# Side-chain requirements of an antibody Fv against a four-helix bundle

The target was a four-helix bundle protein from Flavobacteriaceae, or possibly one domain of it: MQPVEFSTLPVYKKALEIFRVSRAIACSISDNRNILEMETSEEVNHRFAGELVTDALALVPELAVVQNTSSHSLRLKRARKIQKAARGILLKCRKLEFNGVKEKEFLSLLKSEIQQFNRIFEEWIYNLPMDKKVN

The starting binder was an antibody Fv: VH: EVQLVQSGAEVKKPGSSVKVSCKASGYTSTVYTISWVRQAPGQGLEWMGVIFPILEFPNYAQKFQGRVTITADESTSTAYMELSSLRSEDTAVYYCAREPFDPYGERHYWGQGTLVTVSS VL: NFMLTQPHSVSESPGKTVTISCTRSSGRIKRKDIQWYQQRPGSAPTTVIYEGNKRQSGVPDRFSGSIDSSSNSASLTISGLKTEDEADYYCQSSRKYPLGPVFGGGTKLTVL

Computed backbone of the complex, before any changes:
Amino acid sequence: MQPVEFSTLPVYKKALEIFRVSRAIACSISDNRNILEMETSEEVNHRFAGELVTDALALVPELAVVQNTSSHSLRLKRARKIQKAARGILLKCRKLEFNGVKEKEFLSLLKSEIQQFNRIFEEWIYNLPMDKKVN
Amino acid sequence: EVQLVQSGAEVKKPGSSVKVSCKASGYTSTVYTISWVRQAPGQGLEWMGVIFPILEFPNYAQKFQGRVTITADESTSTAYMELSSLRSEDTAVYYCAREPFDPYGERHYWGQGTLVTVSS
Amino acid sequence: NFMLTQPHSVSESPGKTVTISCTRSSGRIKRKDIQWYQQRPGSAPTTVIYEGNKRQSGVPDRFSGSIDSSSNSASLTISGLKTEDEADYYCQSSRKYPLGPVFGGGTKLTVL
């Protein structure tokens, strides 16, 4: 892969923003409890918040794998993981909203950010350089 | 190849803090984690925490929660571990260990270790 | 939520073969998660095997790793033992980030 730095990519910047917003939402819901321990909480909204962060965590590292690989099959597999994580975030936003958490405005923002991410991601994937024998 | 070089040995008094650095040299990928692992004299390896530098997101073992802070500075390729409220049982060799996230990335590497001695 | 159990010590004669086990207490062991580290006295650990069966660069091919699903364990096998192989050996299981790794208790290998 050529000298374009991963940290300058719009898709990376959007993914990192989504992670930071997701973490802030989860911290608010859990009263700043340890987000990573929330998956075993007796409180259902703490579990959803933990799962939200887990999905958001995957975006940046999986994008970096896609950027760095020349393997078409690995790129496809990781692109599907990214799409699954993005859908997971939307699902958790809807579950939290259905449960009436106070963070409605931030959840609405996060859903909008995911939709923007999906458009940026599709364009980025389409324009990624391929092995010269691919196409 | 990657080398992880840690800061030198330290002697500390109970109640103080220590900050150990771990600098990567050589070619490195952008997708990796740094774990901090310690080994008391004659004992096994004890994981303390991990950081994913690209996310600036650390996670700590429960035993060390509240006493350990792990940070990274990507501009210098350096990770840090700070352990506060030191006790004599914190006397150990502290290691950084690098694990690639990318399956086509770098191999697994360990720093040379930093001896921290806590004594009156 | 699981432990990795290793024998405390093993010994074998030069030229022979030794196998060090690493048993996971709960949940299915996964090959890609397993690393093996060698630590000689006074030295930092070095990676011998990663992803269960892949040798780190510079590691002799007499070192090999495997998984046994029926016993839920990983194994490090060292053939043609040399005195320089005398060391502590640790297995370690990676977990999905942001969870941290799990280490086995270590095995002291003595070459008699």

Changes in binding were judged from predicted structures, and neither structures nor outcomes were measured experimentally. Numbering is sequential along each chain. H: and L: mark the binder's heavy and light chains, and target residues carry no prefix.

The site was a mostly nonpolar helical surface. CDR-H2 covered F6, Y12, F19, R23, L57, V60 and P61, CDR-H1 met P61 and A64, and CDR-H3 reached P61, E62, V65 and L74. The light chain touched L57 through L:Y97. Each design was made from the best one so far, called the parent.

## CDR-H2 and the surface around F19 and V60

The first design combined H:V31Y, at a valine lying against P61 and A64, with H:L55A, at a leucine touching F19, L57 and V60. Computed binding went down sharply, and the model could not place the Fv reliably. The tyrosine may have crowded the helix, or the alanine may have left a hydrophobic gap.

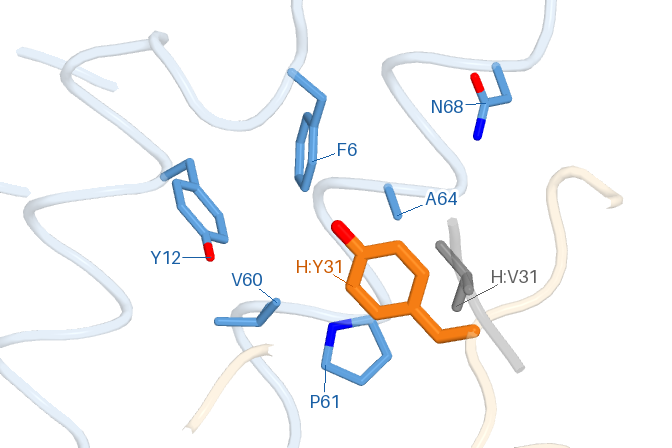
H:V31Y near P61 and A64, with the old side chain gray, the new one orange and target residues blue. Here and below, any dashes link polar atoms that lie close in one sampled model; some don't hold up in repeat predictions, and the text doesn't count them.

The second design changed the same leucine alone, through H:L55Y. Predicted affinity was higher, and this became the parent. The tyrosine kept the leucine's partners, added L16 and P61, and hydrogen-bonded to the backbone of L57 and V60. It probably suited the site by pairing a broad nonpolar ring with a hydroxyl able to reach the main chain.

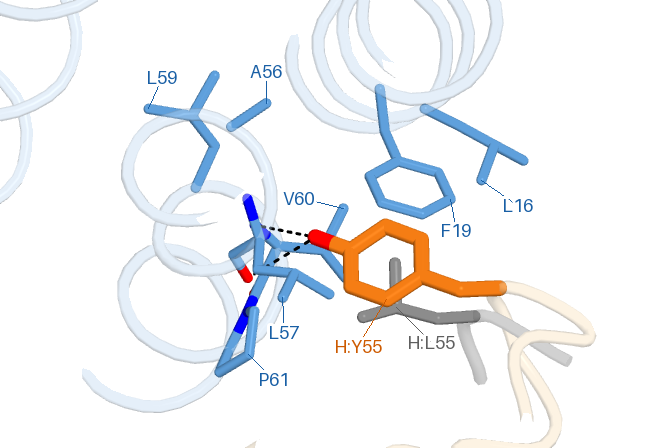
H:L55Y among L16, F19, L57, V60 and P61.

Next, H:Y55L removed that tyrosine while H:D102G replaced an aspartate that now had no stable partner. The design was inferior by the score. H:Y104 gained a hydrogen bond to T69, but the leucine lacked the backbone bonds and the reach to L16 and P61, a likely source of the loss.

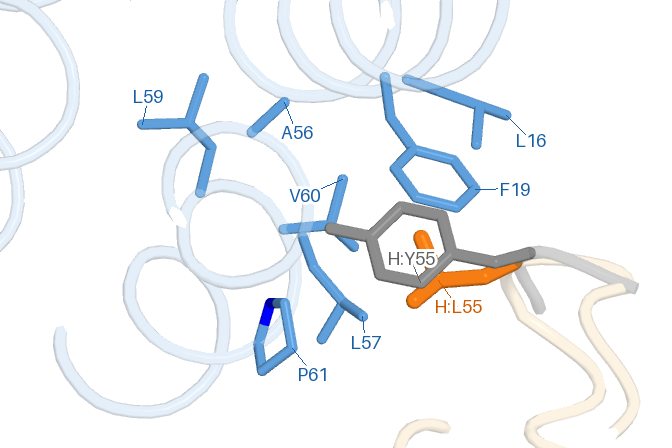
H:Y55L beside F19, L57 and V60.

H:Y55W enlarged the ring lying between F19 and V60. It came with H:P58I, at a proline grazing R23, and H:F101V, at a phenylalanine resting on P61. The modelled interaction became much weaker, with no dependable arrangement of the complex. Tryptophan may have been too bulky, although the other edits could equally have been responsible.

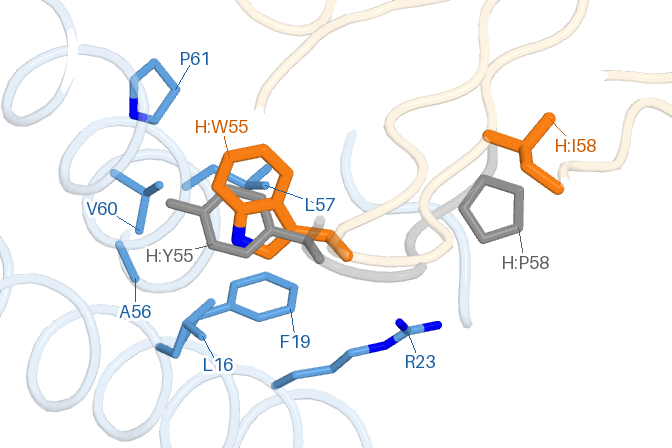
H:Y55W and H:P58I with F19, R23, L57 and V60.

The single edit H:F57H altered a ring in contact with F19, R23, I35, V53 and L57. By the model, this design was far less likely to bind. No convincing complex emerged, suggesting that the polar imidazole was a poor match for this largely hydrophobic patch.

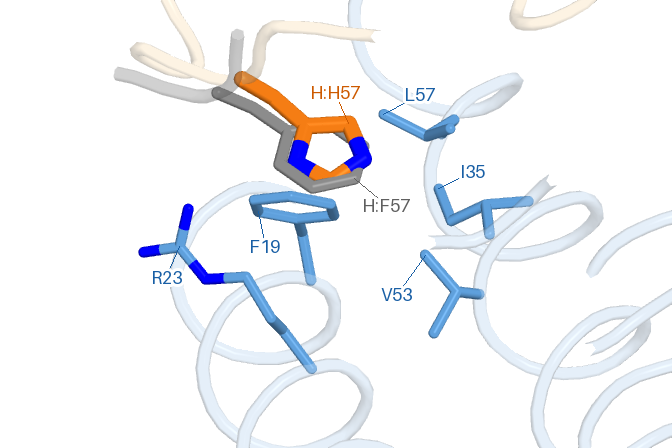
H:F57H among F19, R23, I35, V53 and L57.

## The heavy-chain loops around P61

H:Y55F deleted the hydroxyl that bonded to the target backbone. Alongside it, H:T30N replaced a threonine just reaching F6, and H:F101Y modified the ring on P61. Predicted affinity was much lower. H:F55 preserved the tyrosine's packing but not its hydrogen bonds, while H:Y101 gained a bond to E62. The missing hydroxyl was a plausible cause, though it was not tested in isolation.

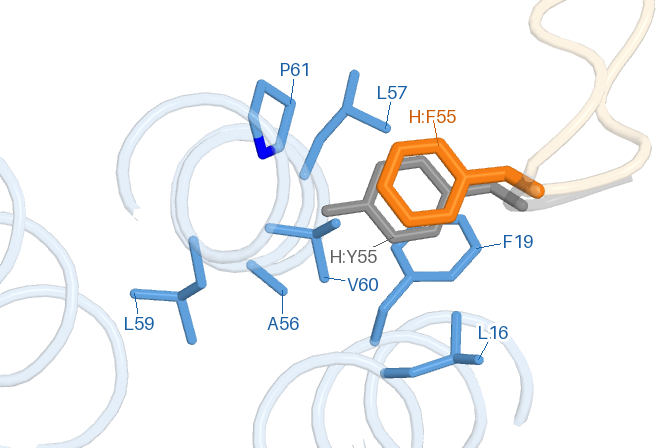
H:Y55F with L16, F19, L57, V60 and P61.

Another design shortened the phenylalanine against P61 with H:F52A, exchanged the backbone-bonded tyrosine with H:Y55N, and replaced the unengaged aspartate with H:D102Y. Computed binding fell steeply, and the Fv had no well-defined position. Removing both aromatic rings probably stripped CDR-H2 of too much nonpolar surface.

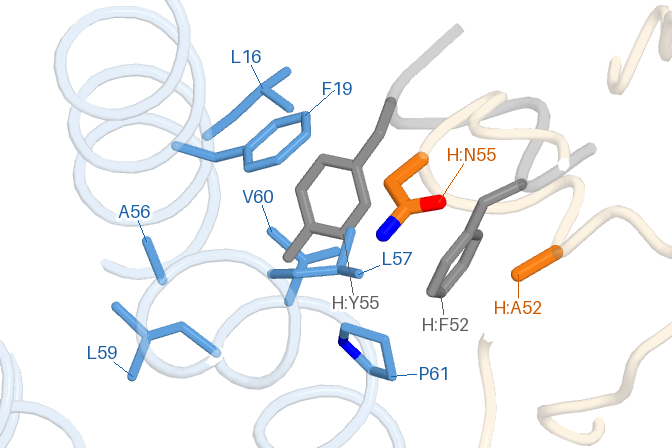
H:Y55N and H:F52A near L57, V60 and P61.

H:Y55F then recurred with H:P103M, at a proline against V65, and L:K96W, at a lysine brushing T54. This combination was far inferior by the score. The tryptophan lay against T54, but the methionine only skimmed V65 and R78, and H:F55 lost P61 along with the backbone bonds. The result again fitted a need for the hydroxyl, although losing the proline may also have mattered.

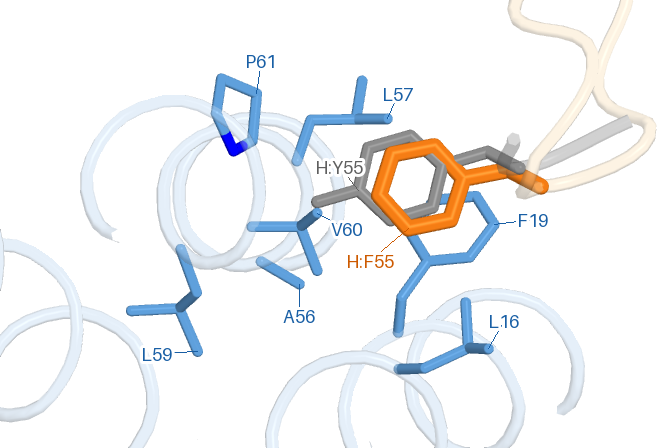
H:Y55F beside L16, F19, L57 and V60.

H:F57L replaced the ring spanning F19, R23, I35, V53 and L57, while H:E99K and H:D102T changed acidic residues without lasting target contacts. The modelled interaction grew stronger, and all three edits were carried forward. H:L57 touched F19 and L36, H:T102 grazed V65, and H:K99 had no regular partner. Elsewhere, H:V31 gained F6 and V60, H:P103 exchanged V65 for N68, and H:Y55 lost P61. Leucine kept its position hydrophobic, and the altered charge may have helped reseat CDR-H3, but no edit could be credited individually.

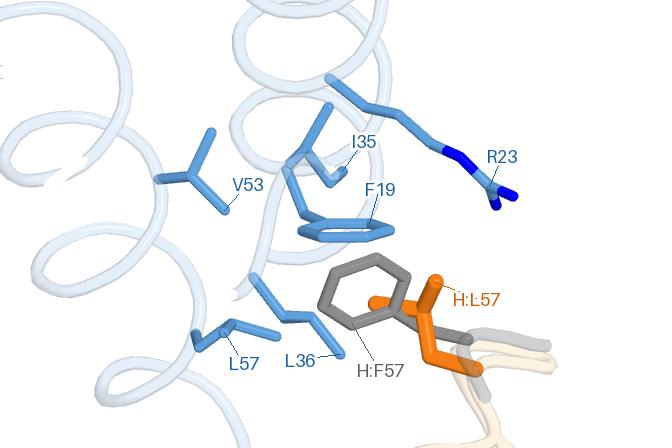
H:F57L with F19, R23, I35, L36, V53 and L57.

On this parent, H:T102M lengthened the threonine near V65, and L:Y97N removed a ring lying on L36 and L57. Computed binding dropped greatly. The Fv shifted, with the methionine on P61 and the asparagine hydrogen-bonded to T54, and H:V31 lost F6, V60 and A64. The contacts gained apparently could not replace the earlier hydrophobic fit.

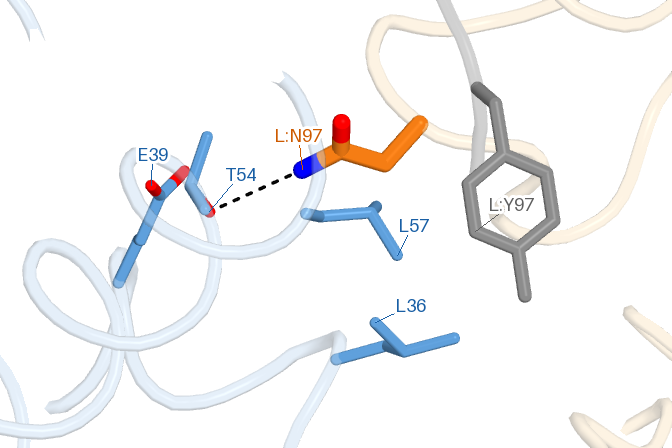
L:Y97N near L36, E39, T54 and L57.

H:Y55L was then made alone, at the tyrosine that touched L16 and F19 and bonded to the backbone of L57 and V60. The model rated the design much less likely to bind and found no reliable placement for it. Leucine had been accommodated in the starting Fv, so the revised interface seemed to depend more heavily on tyrosine.

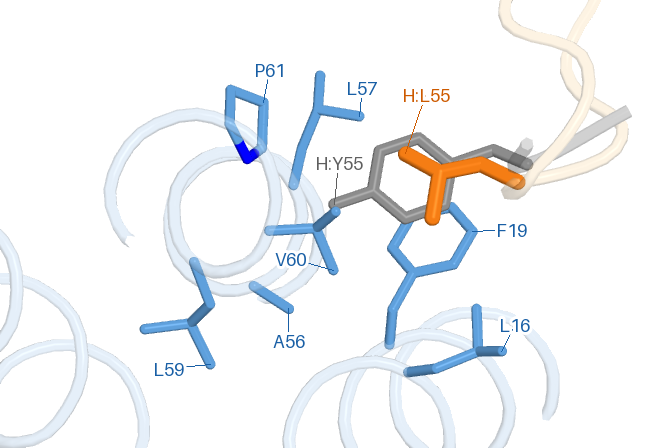
H:Y55L among L16, F19, L57 and V60.

## CDR-H3 and the helix end near N68

H:F101M replaced the ring on P61, and H:P103T the proline against N68 and T69. Predicted affinity was far lower. Neither new residue held a contact with the target, although H:T102 gained A64. The ring and the conformationally restricted proline may have kept the loop against the helix in a way that more flexible residues could not.

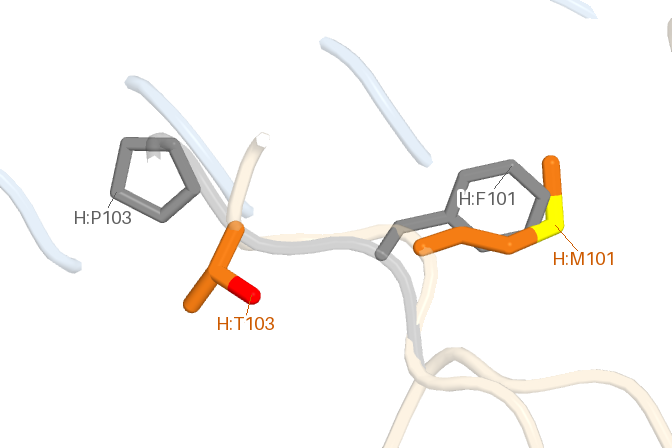
H:P103T and H:F101M, with the parent laid onto the new pose and no target residues drawn.

The same proline was changed by H:P103L, together with H:N59L at an asparagine touching L36. The modelled interaction weakened markedly. H:L59 left the target, H:L103 only brushed R78, H:V31 lost F6 and V60, and H:Y55 lost its bond to V60. Every design replacing this proline had now fared badly, consistent with a role in loop shape, but each had carried other edits.

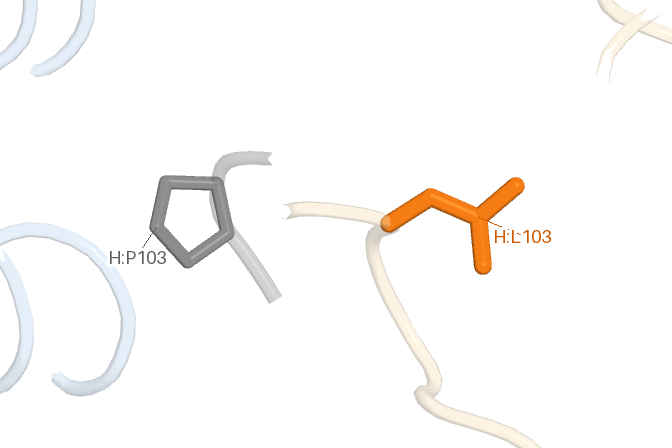
H:P103L, with the parent superposed on the new pose and no target residues drawn.

## CDR-L3 and the flanks of the site

L:Y97W alone enlarged the aromatic residue on L36 and L57. By the score, it was greatly inferior to the parent. Tryptophan touched the same residues, so the contacts did not explain the loss.

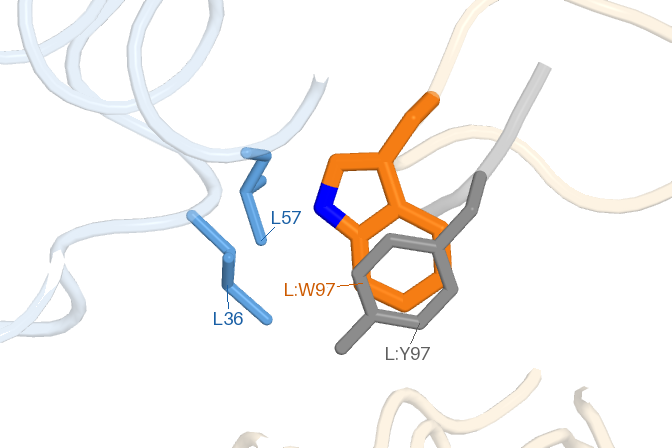
L:Y97W beside L36 and L57.

H:Y27N changed a residue with no persistent target contact, H:V31I enlarged the valine among F6, V60, P61 and A64, and H:L57R replaced the leucine on F19 and L36. Computed binding went far down, and the geometry of the complex was uncertain. A charge on the hydrophobic patch or crowding at H:31 could have accounted for this, as could a change in the shape of CDR-H1.

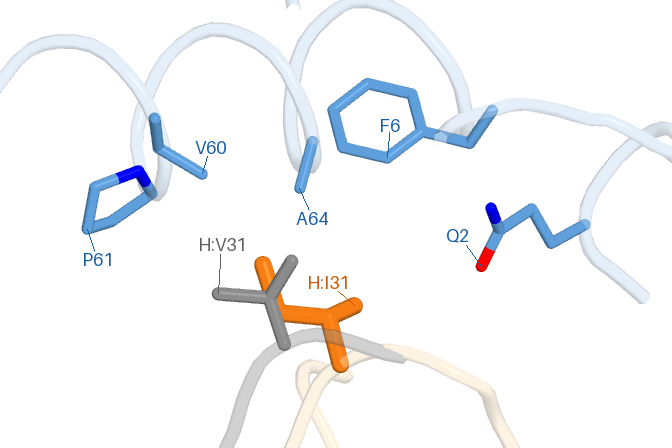
H:V31I, laid onto the parent's pose, with F6, V60, P61 and A64.

H:P58T replaced a proline in slight contact with L36, and L:K96R a lysine that had no settled partner in this parent. Predicted affinity was higher, and both edits were kept. The threonine still only grazed L36. The arginine formed a salt bridge with E39, hydrogen-bonded to T54 and the backbone of L36, and lay against T54. H:Y55 regained P61, while L:Y97 traded L36 for A58 and P61. Arginine's long reach and branched guanidinium group probably let it link polar groups that lysine had missed, although a contribution from H:P58T could not be excluded.

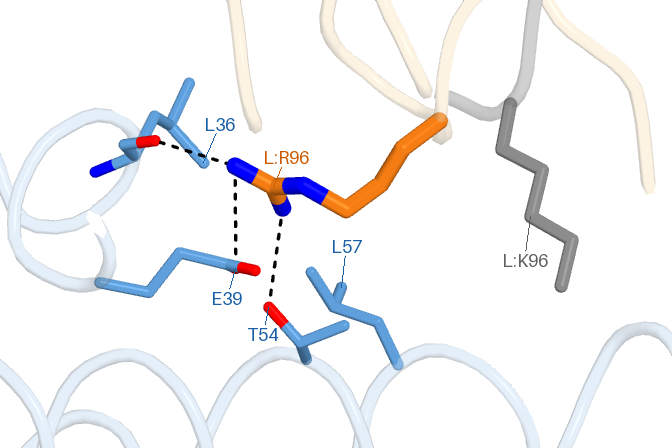
L:K96R with L36, E39, T54 and L57.

## The interface as a whole

This last design was the best overall and, by the model, far more likely to bind than the start, with a confidently predicted interface. It carried H:L55Y, H:F57L, H:P58T, H:E99K, H:D102T and L:K96R.

Its sequence was: VH: EVQLVQSGAEVKKPGSSVKVSCKASGYTSTVYTISWVRQAPGQGLEWMGVIFPIYELTNYAQKFQGRVTITADESTSTAYMELSSLRSEDTAVYYCARKPFTPYGERHYWGQGTLVTVSS VL: NFMLTQPHSVSESPGKTVTISCTRSSGRIKRKDIQWYQQRPGSAPTTVIYEGNKRQSGVPDRFSGSIDSSSNSASLTISGLKTEDEADYYCQSSRRYPLGPVFGGGTKLTVL

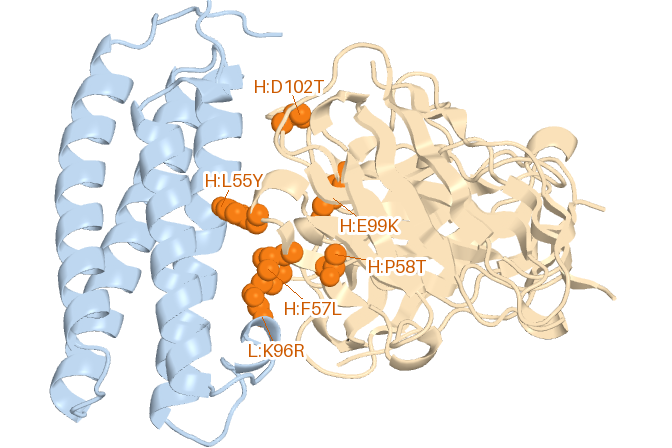
The final complex, with the target pale blue, the binder pale orange and side chains that differ from the start as orange spheres.

The predictions favored a hydrophobic center secured by well-placed polar groups. The clearest preference, supported by single edits in both directions, was tyrosine at H:55, with its ring against L16 and F19 and its hydroxyl at the backbone of L57 and V60. Around it, the best design retained compact H:V31, aliphatic H:I54, aromatic H:F52 and H:F101 on P61, and H:P103 at the helix end. Tyrosine was preferred to tryptophan at L:97. On the evidence of combined edits, the model also favored leucine at H:57, a less acidic CDR-H3, and arginine at L:96 facing E39 and T54.

The predictions argued against replacing H:Y55 or L:Y97 and against polar or charged residues at H:57. With less certainty, because those edits never came alone, they also disfavored enlarging H:V31 or giving up H:F101 or H:P103.